The target is a GCN5-like N-acetyltransferase from Photobacterium sp., and the binder is a nanobody.

Target sequence: MTQFTSERLLLERLVHSVSDASKAQLIAQIPSLLEADVVENLPPYFHAIDSEAKAVRWLDRMLSESELFLVRQKHGDDLMGFLFVSPDPAGEVHIGYLLGKAHWRKGYAFELLQRFISYAQTRDEWKVLIGGVEVSNTASSNLLTKLGFAPQQSSKGVVFYRYSLD
Starting nanobody: QVQLVESGGGLVQAGGSLRLSCAASGFLLDYPSTHWYRQAPGKEREWVAAIYILTGTTHYADSVKGRFTISRDNAKNTVYLQMNSLKPEDTAVYYCNVRDKPDIGLVTDYWGQGTQVTVSA

Here is the predicted structure of the unmutated complex.
């Protein structure tokens, strides 16, 4: 089981074979986490996840389209958010995250990504981390720059930032 | 919706060359990359090569490095796999895979139907 911690956070990779009880507990928390403000600028399939049935379908999609990490309080059961990780055979690893609104502006995004970068450096097959940021999202671009990412290319209003591993 | 058409497969003698094509339609991709995979009978599918469309960066599996070249014709929205110095072990169905990676770290995969490459001794 892939699991690691930071000062305040626990990151845990969710696998498709996770127990039914654990999955049910997670599903119950998803609708309140994915409230409108949190998902406003995310793709449409993140919107209106306001029932457990919709949360099941959403979670199944996230598991199929990424290596999904849960972000939890280190000393508790509270789900704080998700980290989405999409490595490919060439060693490019695309990442994204979301945090529930209650956890914004508390330094959690920086802590989360900094700890993930350390984990990523232990993965020999991973060569570069890539994150996309909408050109209008100054907070995220500043965050990635502070973490050592550099802007490389843009497409359709998104700037892609790169962090070389090694 | 992205639609992919592979072509260029066939029968060739060892030491010969073939050029595979993957023509894509149904645009509006954010961070596209094109990958070639191959699958020999009774074996698992194997990654072969990739090209990242926005940067032009290319990558190859060790088994084909120096023999295969992946490239793109931007005007035709077509990716090519030039296969030189072919060996019988290169015999497989070759699949084109287009991957799009939006800004949230997810991936959407599109697959072609495959094209047969047979390399005779």
């Amino acid at each position: 089981m892939t699991q690691f911690t930071s000062e305040r956070l626990l990151l845990e990779r969710l696998v498709h074979s996770v127990s039914d009880a654990s999955k049910a507990q997670l599903i119950a928390q998803i609708p309140s986490l994915l409230e409108a403000d949190v998902v406003e600028n995310l793709p449409p399939y993140f919107h209106a996840i306001d029932s457990e049935a919709k949360a099941v379908r959403w979670l199944d999609r996230m598991l199929s389209e990424s290596e999904l990490f849960l972000v939890r309080q280190k000393h508790g059961d509270d789900l704080m958010g998700f980290l989405f990780v999409s490595p490919d055979p060439a060693g490019e690893v695309h990442i994204g995250y979301l945090l529930g609104k209650a956890h914004w502006r508390k330094g959690y995004a920086f802590e989360l990504l900094q700890r993930f970068i350390s984990y990523a450096q232990t993965r020999d097959e991973w060569k570069v981390l890539i994150g996309g940021v909408e050109v209008s999202n100054t907070a995220s671009s500043n965050l990635l720059t502070k973490l050592g990412f550099a802007p490389q290319q843009s497409s359709k209003g998104v700037v892609f930032y790169r962090y070389s591993l090694d | 919706q992205v639609q992919l058409v592979e072509s260029g497969g066939g029968l060739v003698q060892a030491g010969g060359s073939l050029r595979l094509s993957c023509a894509a339609s149904g645009f509006l991709l954010d961070y596209p990359s094109t990958h070639w995979y191959r699958q020999a009978p009774g074996k698992e599918r194997e990654w072969v090569a990739a090209i990242y469309i926005l940067t032009g960066t290319t990558h190859y599996a060790d088994s084909v490095k120096g023999r295969f070249t992946i490239s793109r014709d931007n005007a035709k929205n077509t990716v090519y796999l030039q296969m030189n110095s072919l060996k019988p072990e290169d015999t497989a169905v070759y699949y084109c895979n287009v991957r799009d990676k939006p800004d949230i770290g997810l991936v959407t995969d599109y697959w072609g139907q495959g094209t047969q490459v047979t390399v005779s001794a």

Every structure and every binding call below was computed, with the calls read off predicted complexes rather than measured at the bench. Numbering runs sequentially along each chain.

### Step 1: Ile104Pro

Ile104 sits in CDR3 of the binder. In the starting design it packed against the target's Leu42, Phe46, Phe84 and Gly96, and its backbone paired with that of Gly96 through a hydrogen bond. The substitution was Ile104Pro.

The predicted binding call was weakened relative to the running best, so Ile104 stayed. Pro104 kept only the packing on Gly96, and the neighboring Leu106 lost its contact with Phe84. The likely reason is the loss of greasy surface: proline has a smaller side chain than isoleucine and covered less of this hydrophobic patch.

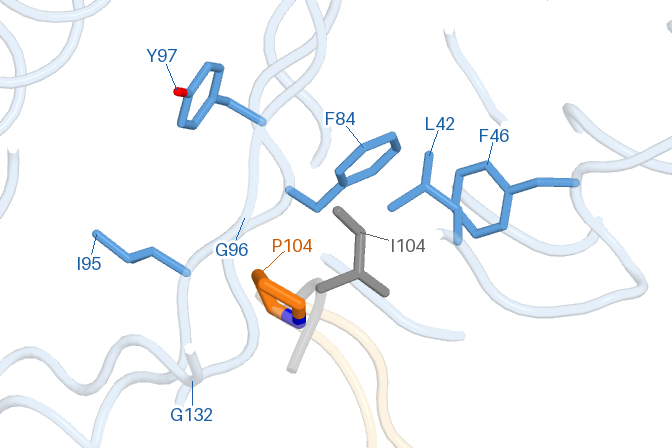
Ile104Pro, with the old side chain in gray, the new one in orange and target residues including Leu42, Phe46, Phe84 and Gly96 in blue. These views use one predicted model apiece and draw its polar contacts as dashes; a bond that most other predictions lack is treated as absent in the text.

### Step 2: Asp30Asn

Asp30, in CDR1, made a backbone hydrogen bond to the target's Ser155. The substitution was Asp30Asn, again on the starting design.

In comparison to the running best, the binder carrying Asp30Asn showed a predicted loss of affinity for the target, and Asp30 was kept. Asn30 held on to the Ser155 hydrogen bond and even packed on the target's Lys156. Elsewhere, though, the binder's Leu29 lost its hydrogen bond to Lys156, and Lys101 lost its salt bridge with the target's Asp88. Swapping a negative side chain for a neutral one beside a positive lysine may have hurt, but those knock-on losses could matter just as much.

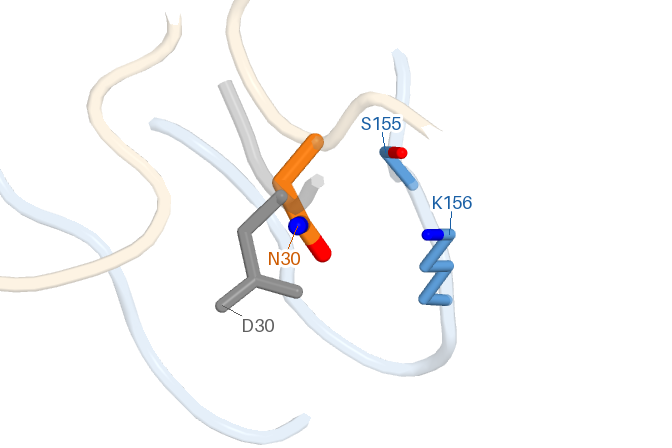
Asp30Asn, drawn with the target's Ser155 and Lys156.

### Step 3: Asp103Ala

Asp103, in CDR3, packed on the target's Gly132 and Val158, with its negative charge close to that of Glu134. The substitution was Asp103Ala.

Asp103Ala was predicted to give a better binder, and it became part of the running best. Ala103 packed on the target's Pro43 instead. Next door, Ile104 picked up Tyr97 and Leu98, and Gly105 gained a backbone hydrogen bond to His94. The simplest inference is that removing an acid from beside another acid relieved some repulsion.

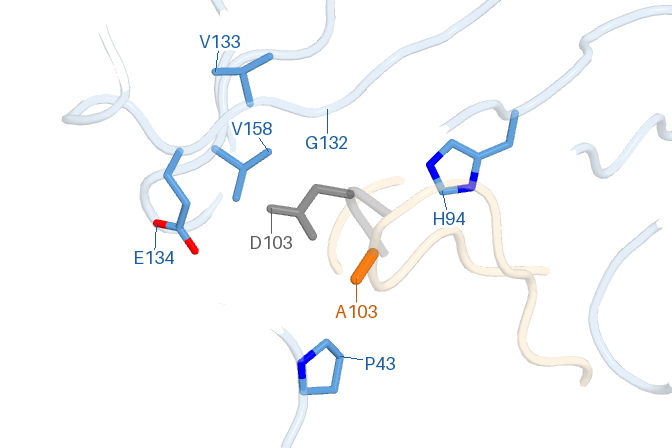
Asp103Ala, drawn with target residues including Pro43, Gly132, Glu134 and Val158.

### Step 4: Tyr52Asn

Tyr52, in CDR2, hydrogen-bonded to the target's Asp88 and packed on Ala90 and Glu92. The substitution was Tyr52Asn, made on the Asp103Ala design.

The binder bearing Tyr52Asn was predicted to stick to the target far worse than the running best, so Tyr52 stayed. Asn52 was left with only marginal contact with Glu92, and the contacts gained by Ala103 and Ile104 in the previous step disappeared too. Asparagine is polar, but it is shorter than tyrosine and has no aromatic ring, which probably explains much of the drop.

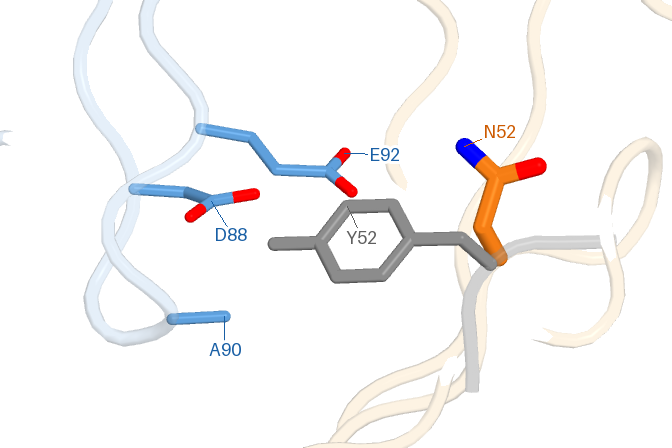
Tyr52Asn, drawn with the target's Asp88, Ala90 and Glu92.

### Step 5: Ile53Thr + Lys101Tyr + Ile104Pro

Three substitutions went in together. Ile53 in CDR2 had no steady contact with the target. Lys101 in CDR3 packed on the target's His94. Ile104 packed on Leu42, Phe46, Phe84, Gly96, Tyr97 and Leu98.

Given Ile53Thr + Lys101Tyr + Ile104Pro, the variant was expected to surpass the running best in binding the target, and all three were carried forward. Thr53 still touched nothing steadily, Tyr101 packed on His94, and Pro104 made only marginal contacts. Gly105 swapped its hydrogen bond to His94 for a backbone pairing with Ile95, and the binder's Tyr31 packed on His94. An aromatic ring against His94 is a plausible source of the gain, but the trio can't be split. Ile104Pro alone had looked worse on the starting design, so its effect may depend on its neighbors.

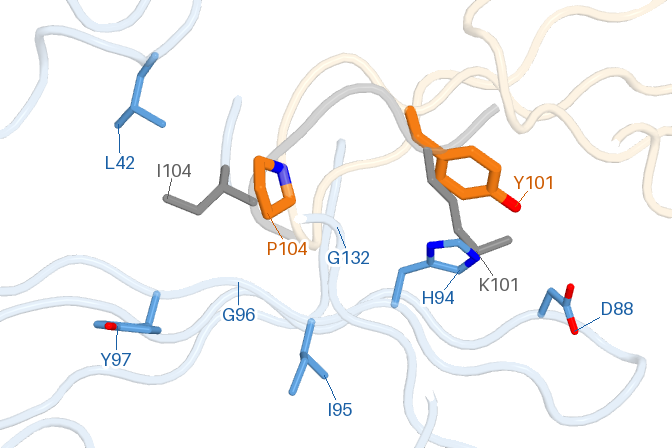
Lys101Tyr and Ile104Pro, drawn with target residues including Asp88, His94, Ile95 and Gly96.

### Step 6: Leu106Phe

Leu106, in CDR3, packed on the target's Phe46, Met62, Glu65 and Phe84. The substitution was Leu106Phe.

The sequence containing Leu106Phe was predicted to bind the target much more loosely, so Leu106 stayed. Phe106 kept Phe46 and Phe84 and added Leu42, but lost Met62 and Glu65. The surrounding loop suffered more: Gly105 lost its backbone hydrogen bonds to Ser86 and Ile95, and Val107 lost its backbone pairing with Glu65. The bulkier ring probably didn't fit without disturbing the loop.

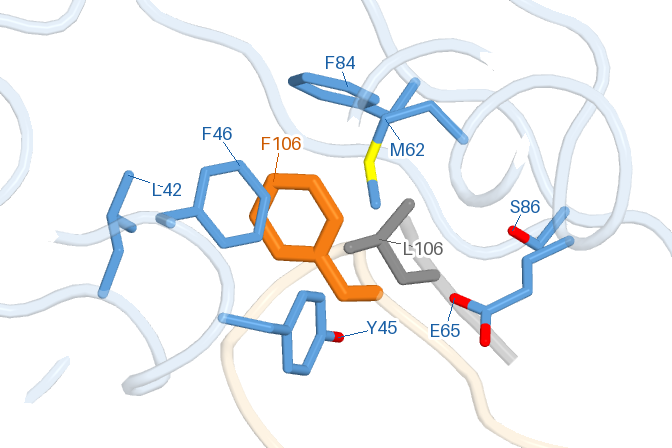
Leu106Phe, drawn with target residues including Leu42, Phe46, Met62, Glu65 and Phe84.

### Step 7: Pro104His

Pro104, which arrived in step 5, made only marginal contacts with the target's Phe84, Ile95, Gly96 and Gly132. The substitution was Pro104His.

The predicted binding call was weakened relative to the running best, and Pro104 was retained. His104 did gain contacts of its own: a side-chain hydrogen bond to the backbone of the target's Asn41, and packing on Leu42. Meanwhile, the binder's Tyr31 lost His94, Arg99 lost Asp88, and Ala103 traded Pro43 for Val158. A larger, more polar side chain probably suits this mostly nonpolar spot less well, and one new hydrogen bond didn't make up for it.

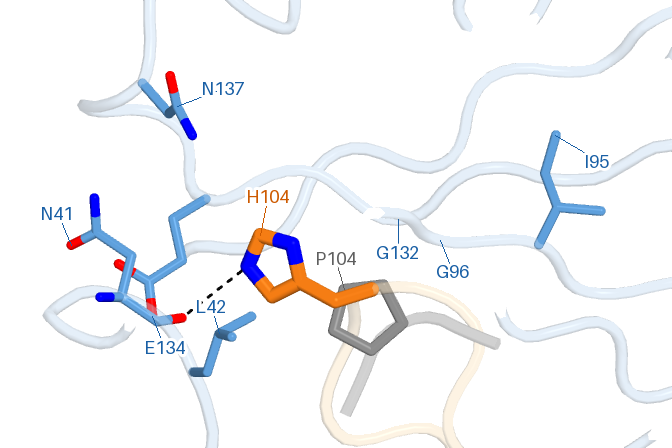
Pro104His, drawn with target residues including Asn41, Leu42, Ile95 and Gly96.

### Step 8: Leu54Val

Leu54, in CDR2, packed on the target's Gln153 and Phe160. The substitution was Leu54Val.

In comparison to the running best, the binder carrying Leu54Val showed essentially no predicted change in affinity for the target, so Leu54 stayed. Val54 packed on Gln153, Ser155 and Phe160, while the contact between the binder's Tyr31 and His94 dropped out. Both side chains are hydrophobic and similar in size, which fits the flat result.

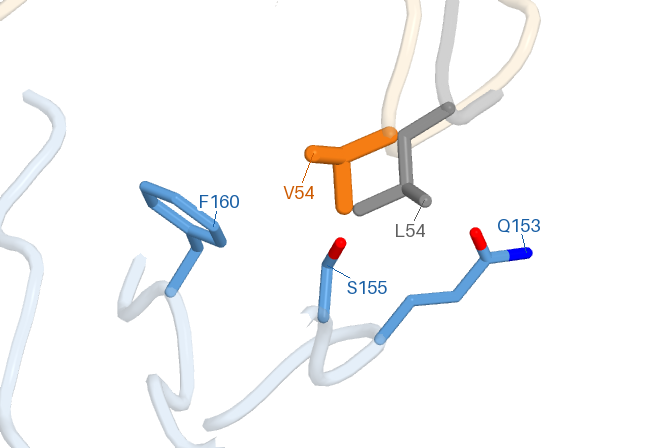
Leu54Val, drawn with the target's Gln153, Ser155 and Phe160.

### Step 9: Asp30Val + Leu106Ile + Val107Leu

Three substitutions again. Asp30 packed on the target's Lys156. Leu106 packed on Phe46, Met62, Glu65 and Phe84. Val107 paired backbone to backbone with Glu65 and packed on Ser86.

Asp30Val + Leu106Ile + Val107Leu was predicted to make about no change in binding, and none of the three was kept. Val30 packed on Lys156, Val158 and Phe160 and made a backbone hydrogen bond to Ser155. Ile106 lost only Met62, and Leu107 kept the Glu65 pairing but lost Ser86. Trading one aliphatic side chain for another is mild chemistry, though gains and losses may also have canceled out. The result leaves it unsettled how much the charge at position 30 matters.

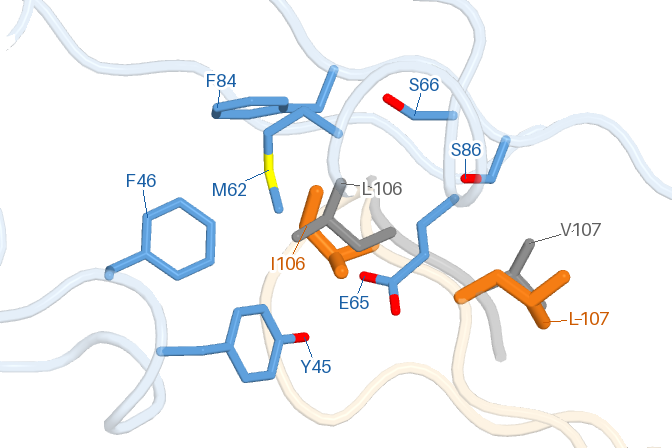
Leu106Ile and Val107Leu, drawn with target residues including Phe46, Met62, Glu65 and Ser86.

### Step 10: Tyr101Phe + Gly105Val + Val107Leu

Tyr101 packed on the target's His94. Gly105 made backbone hydrogen bonds to Ser86 and Ile95. Val107 paired with Glu65 and packed on Ser86. All three were replaced at once.

The binder bearing Tyr101Phe + Gly105Val + Val107Leu was predicted to stick to the target far worse than the running best, and all three were dropped. The model didn't settle on a trustworthy placement, so there are no new contacts to interpret. A side chain at position 105 could crowd a stretch where glycine lies close to the target, but this step can't isolate that.

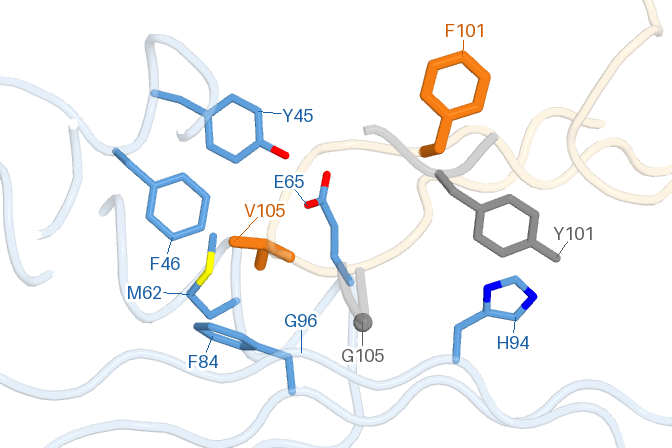
Tyr101Phe and Gly105Val, laid onto the earlier design's pose, with target residues including Phe46, Phe84, His94 and Gly96.

### Step 11: Asp109Glu

Asp109, near the end of CDR3, had no steady contact with the target. The substitution was Asp109Glu.

Given Asp109Glu, the variant was expected to surpass the running best in binding the target, and it was carried forward. Glu109 touched nothing steadily either. The charge is the same and the side chain slightly longer; the contacts don't explain the gain.

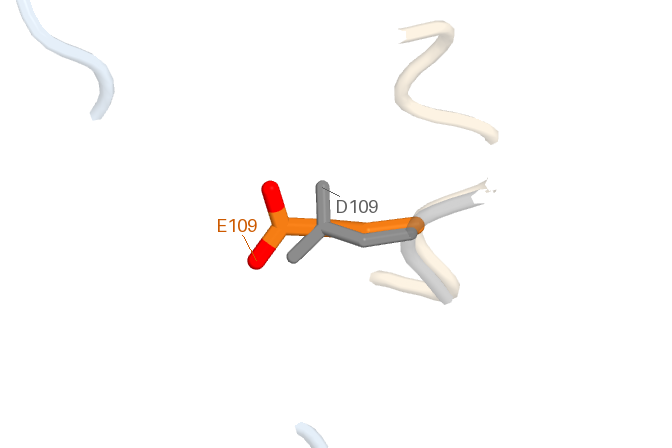
Asp109Glu, with no target residue close enough to be drawn.

### Step 12: Tyr101His

Tyr101 packed on the target's His94. The substitution was Tyr101His.

The sequence containing Tyr101His was predicted to bind the target much more loosely, so Tyr101 stayed. On paper His101 lost nothing: it packed on His94 and Ile95, and Leu106 gained Tyr45. The contact list therefore doesn't account for the drop. Histidine's smaller ring, without tyrosine's hydroxyl, is one possible reason.

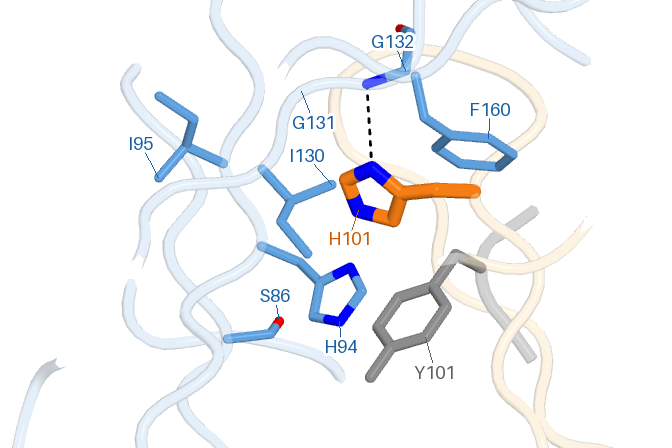
Tyr101His, drawn with target residues including Ser86, His94, Ile95 and Phe160.

### Step 13: Tyr52Leu + Gly105Pro + Thr108Ala

Tyr52 hydrogen-bonded to the target's Asp88 and packed on Glu92. Gly105 made its backbone hydrogen bonds to Ser86 and Ile95. Thr108 had slight contact with Glu65. All three were replaced together.

The predicted binding call was strongly weakened relative to the running best, and none was kept. Once more the binder's placement was too uncertain to read contacts from. Leucine can't hydrogen-bond to Asp88 through its side chain, which may have contributed, but the blame can't be divided among the three.

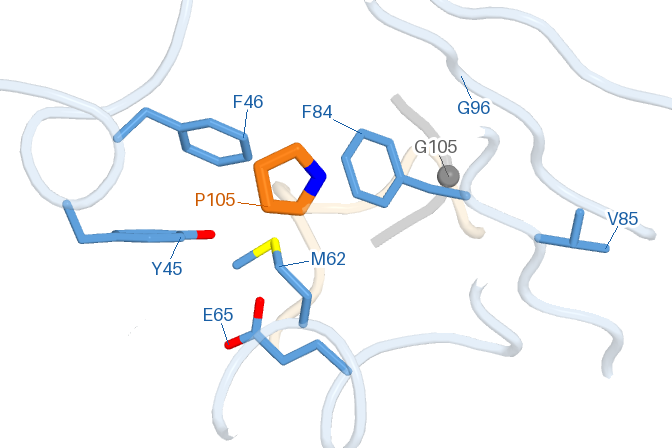
Gly105Pro, laid onto the earlier design's pose, with target residues including Phe46, Glu65, Phe84 and Gly96.

### Step 14: Pro102Lys

Pro102, in CDR3, had marginal contact with the target's Pro43, Tyr45 and Glu65. The substitution was Pro102Lys.

In comparison to the running best, the binder carrying Pro102Lys showed a predicted loss of affinity for the target, so Pro102 stayed. Lys102 packed on Pro43 and Tyr45 and formed a salt bridge with Glu65, but it also sat close to the target's Arg61. Repulsion between those two positive charges may have offset the new salt bridge.

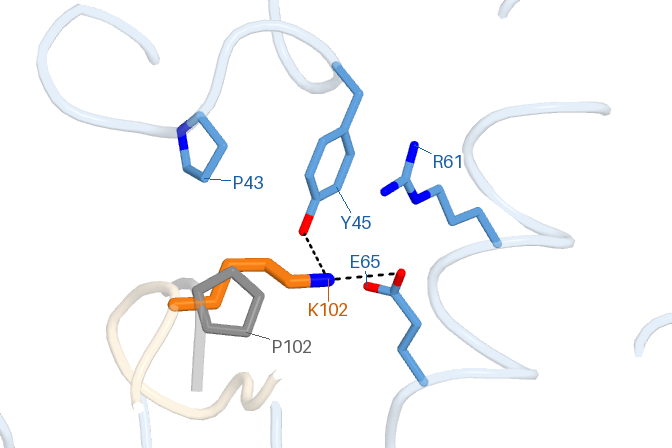
Pro102Lys, drawn with the target's Pro43, Tyr45, Arg61 and Glu65.

### Step 15: Tyr101Phe

Tyr101 packed on the target's His94. The substitution was Tyr101Phe, this time on its own.

Tyr101Phe was predicted to give a worse binder, and Tyr101 was retained. Phe101 still packed on His94. Only the hydroxyl had gone, so it probably contributes something, though the contacts don't show what.

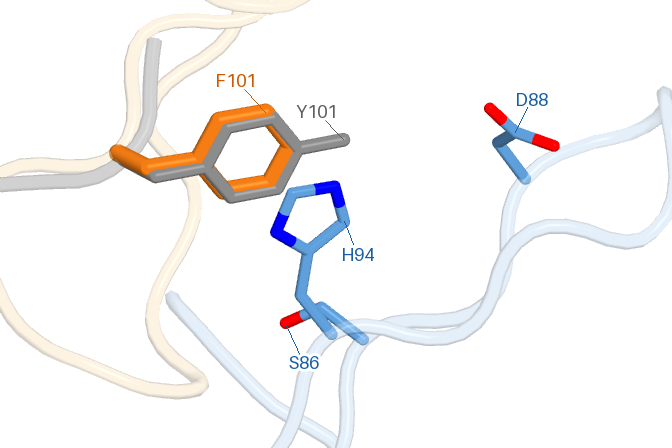
Tyr101Phe, drawn with the target's Ser86, Asp88 and His94.

### Where it ended up

The overall best was the step 11 design, carrying Ile53Thr + Lys101Tyr + Asp103Ala + Ile104Pro + Asp109Glu. It was predicted to bind far better than the starting nanobody.

Final sequence: QVQLVESGGGLVQAGGSLRLSCAASGFLLDYPSTHWYRQAPGKEREWVAAIYTLTGTTHYADSVKGRFTISRDNAKNTVYLQMNSLKPEDTAVYYCNVRDYPAPGLVTEYWGQGTQVTVSA

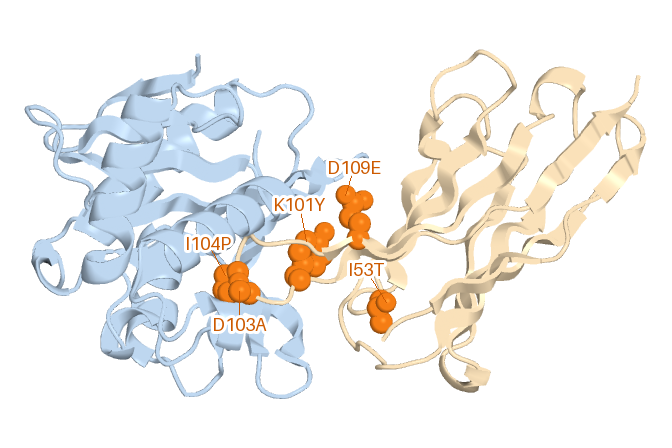
The whole final complex, with the target in pale blue, the binder in pale orange and the side chains that differ from the start as orange spheres.

### What this target wants from a binder

The predictions favor a CDR3 that lies snugly along the target, backed by a tyrosine from CDR2. Position 106 needs a mid-sized aliphatic side chain for the pocket around Phe46 and Phe84: leucine did well, isoleucine was tolerated within a trio, and phenylalanine was costly. Position 105 looks best as glycine; valine and proline both appeared in failed combinations, which is suspicion, not proof.

Position 101 favors tyrosine against His94, with phenylalanine worse and histidine much worse. Position 52 also favors tyrosine, which reaches Asp88 and Glu92. Avoid asparagine there, and treat leucine as doubtful.

Charge needs care. Avoid an acid at 103, near Glu134, and a lysine at 102, near Arg61. At 30, aspartate was favored over asparagine and forms a salt bridge with Lys156 in the final model, yet valine passed within a neutral trio. Position 104 seems to prefer a nonpolar residue over histidine, with the choice between isoleucine and proline depending on context. Position 54 accepts leucine or valine.

His35, Trp47, His59 and Arg99 cover the target's Asp88, Pro89 and Ala90 but were never varied, so their importance is untested. The benefit of glutamate at 109 remains unexplained.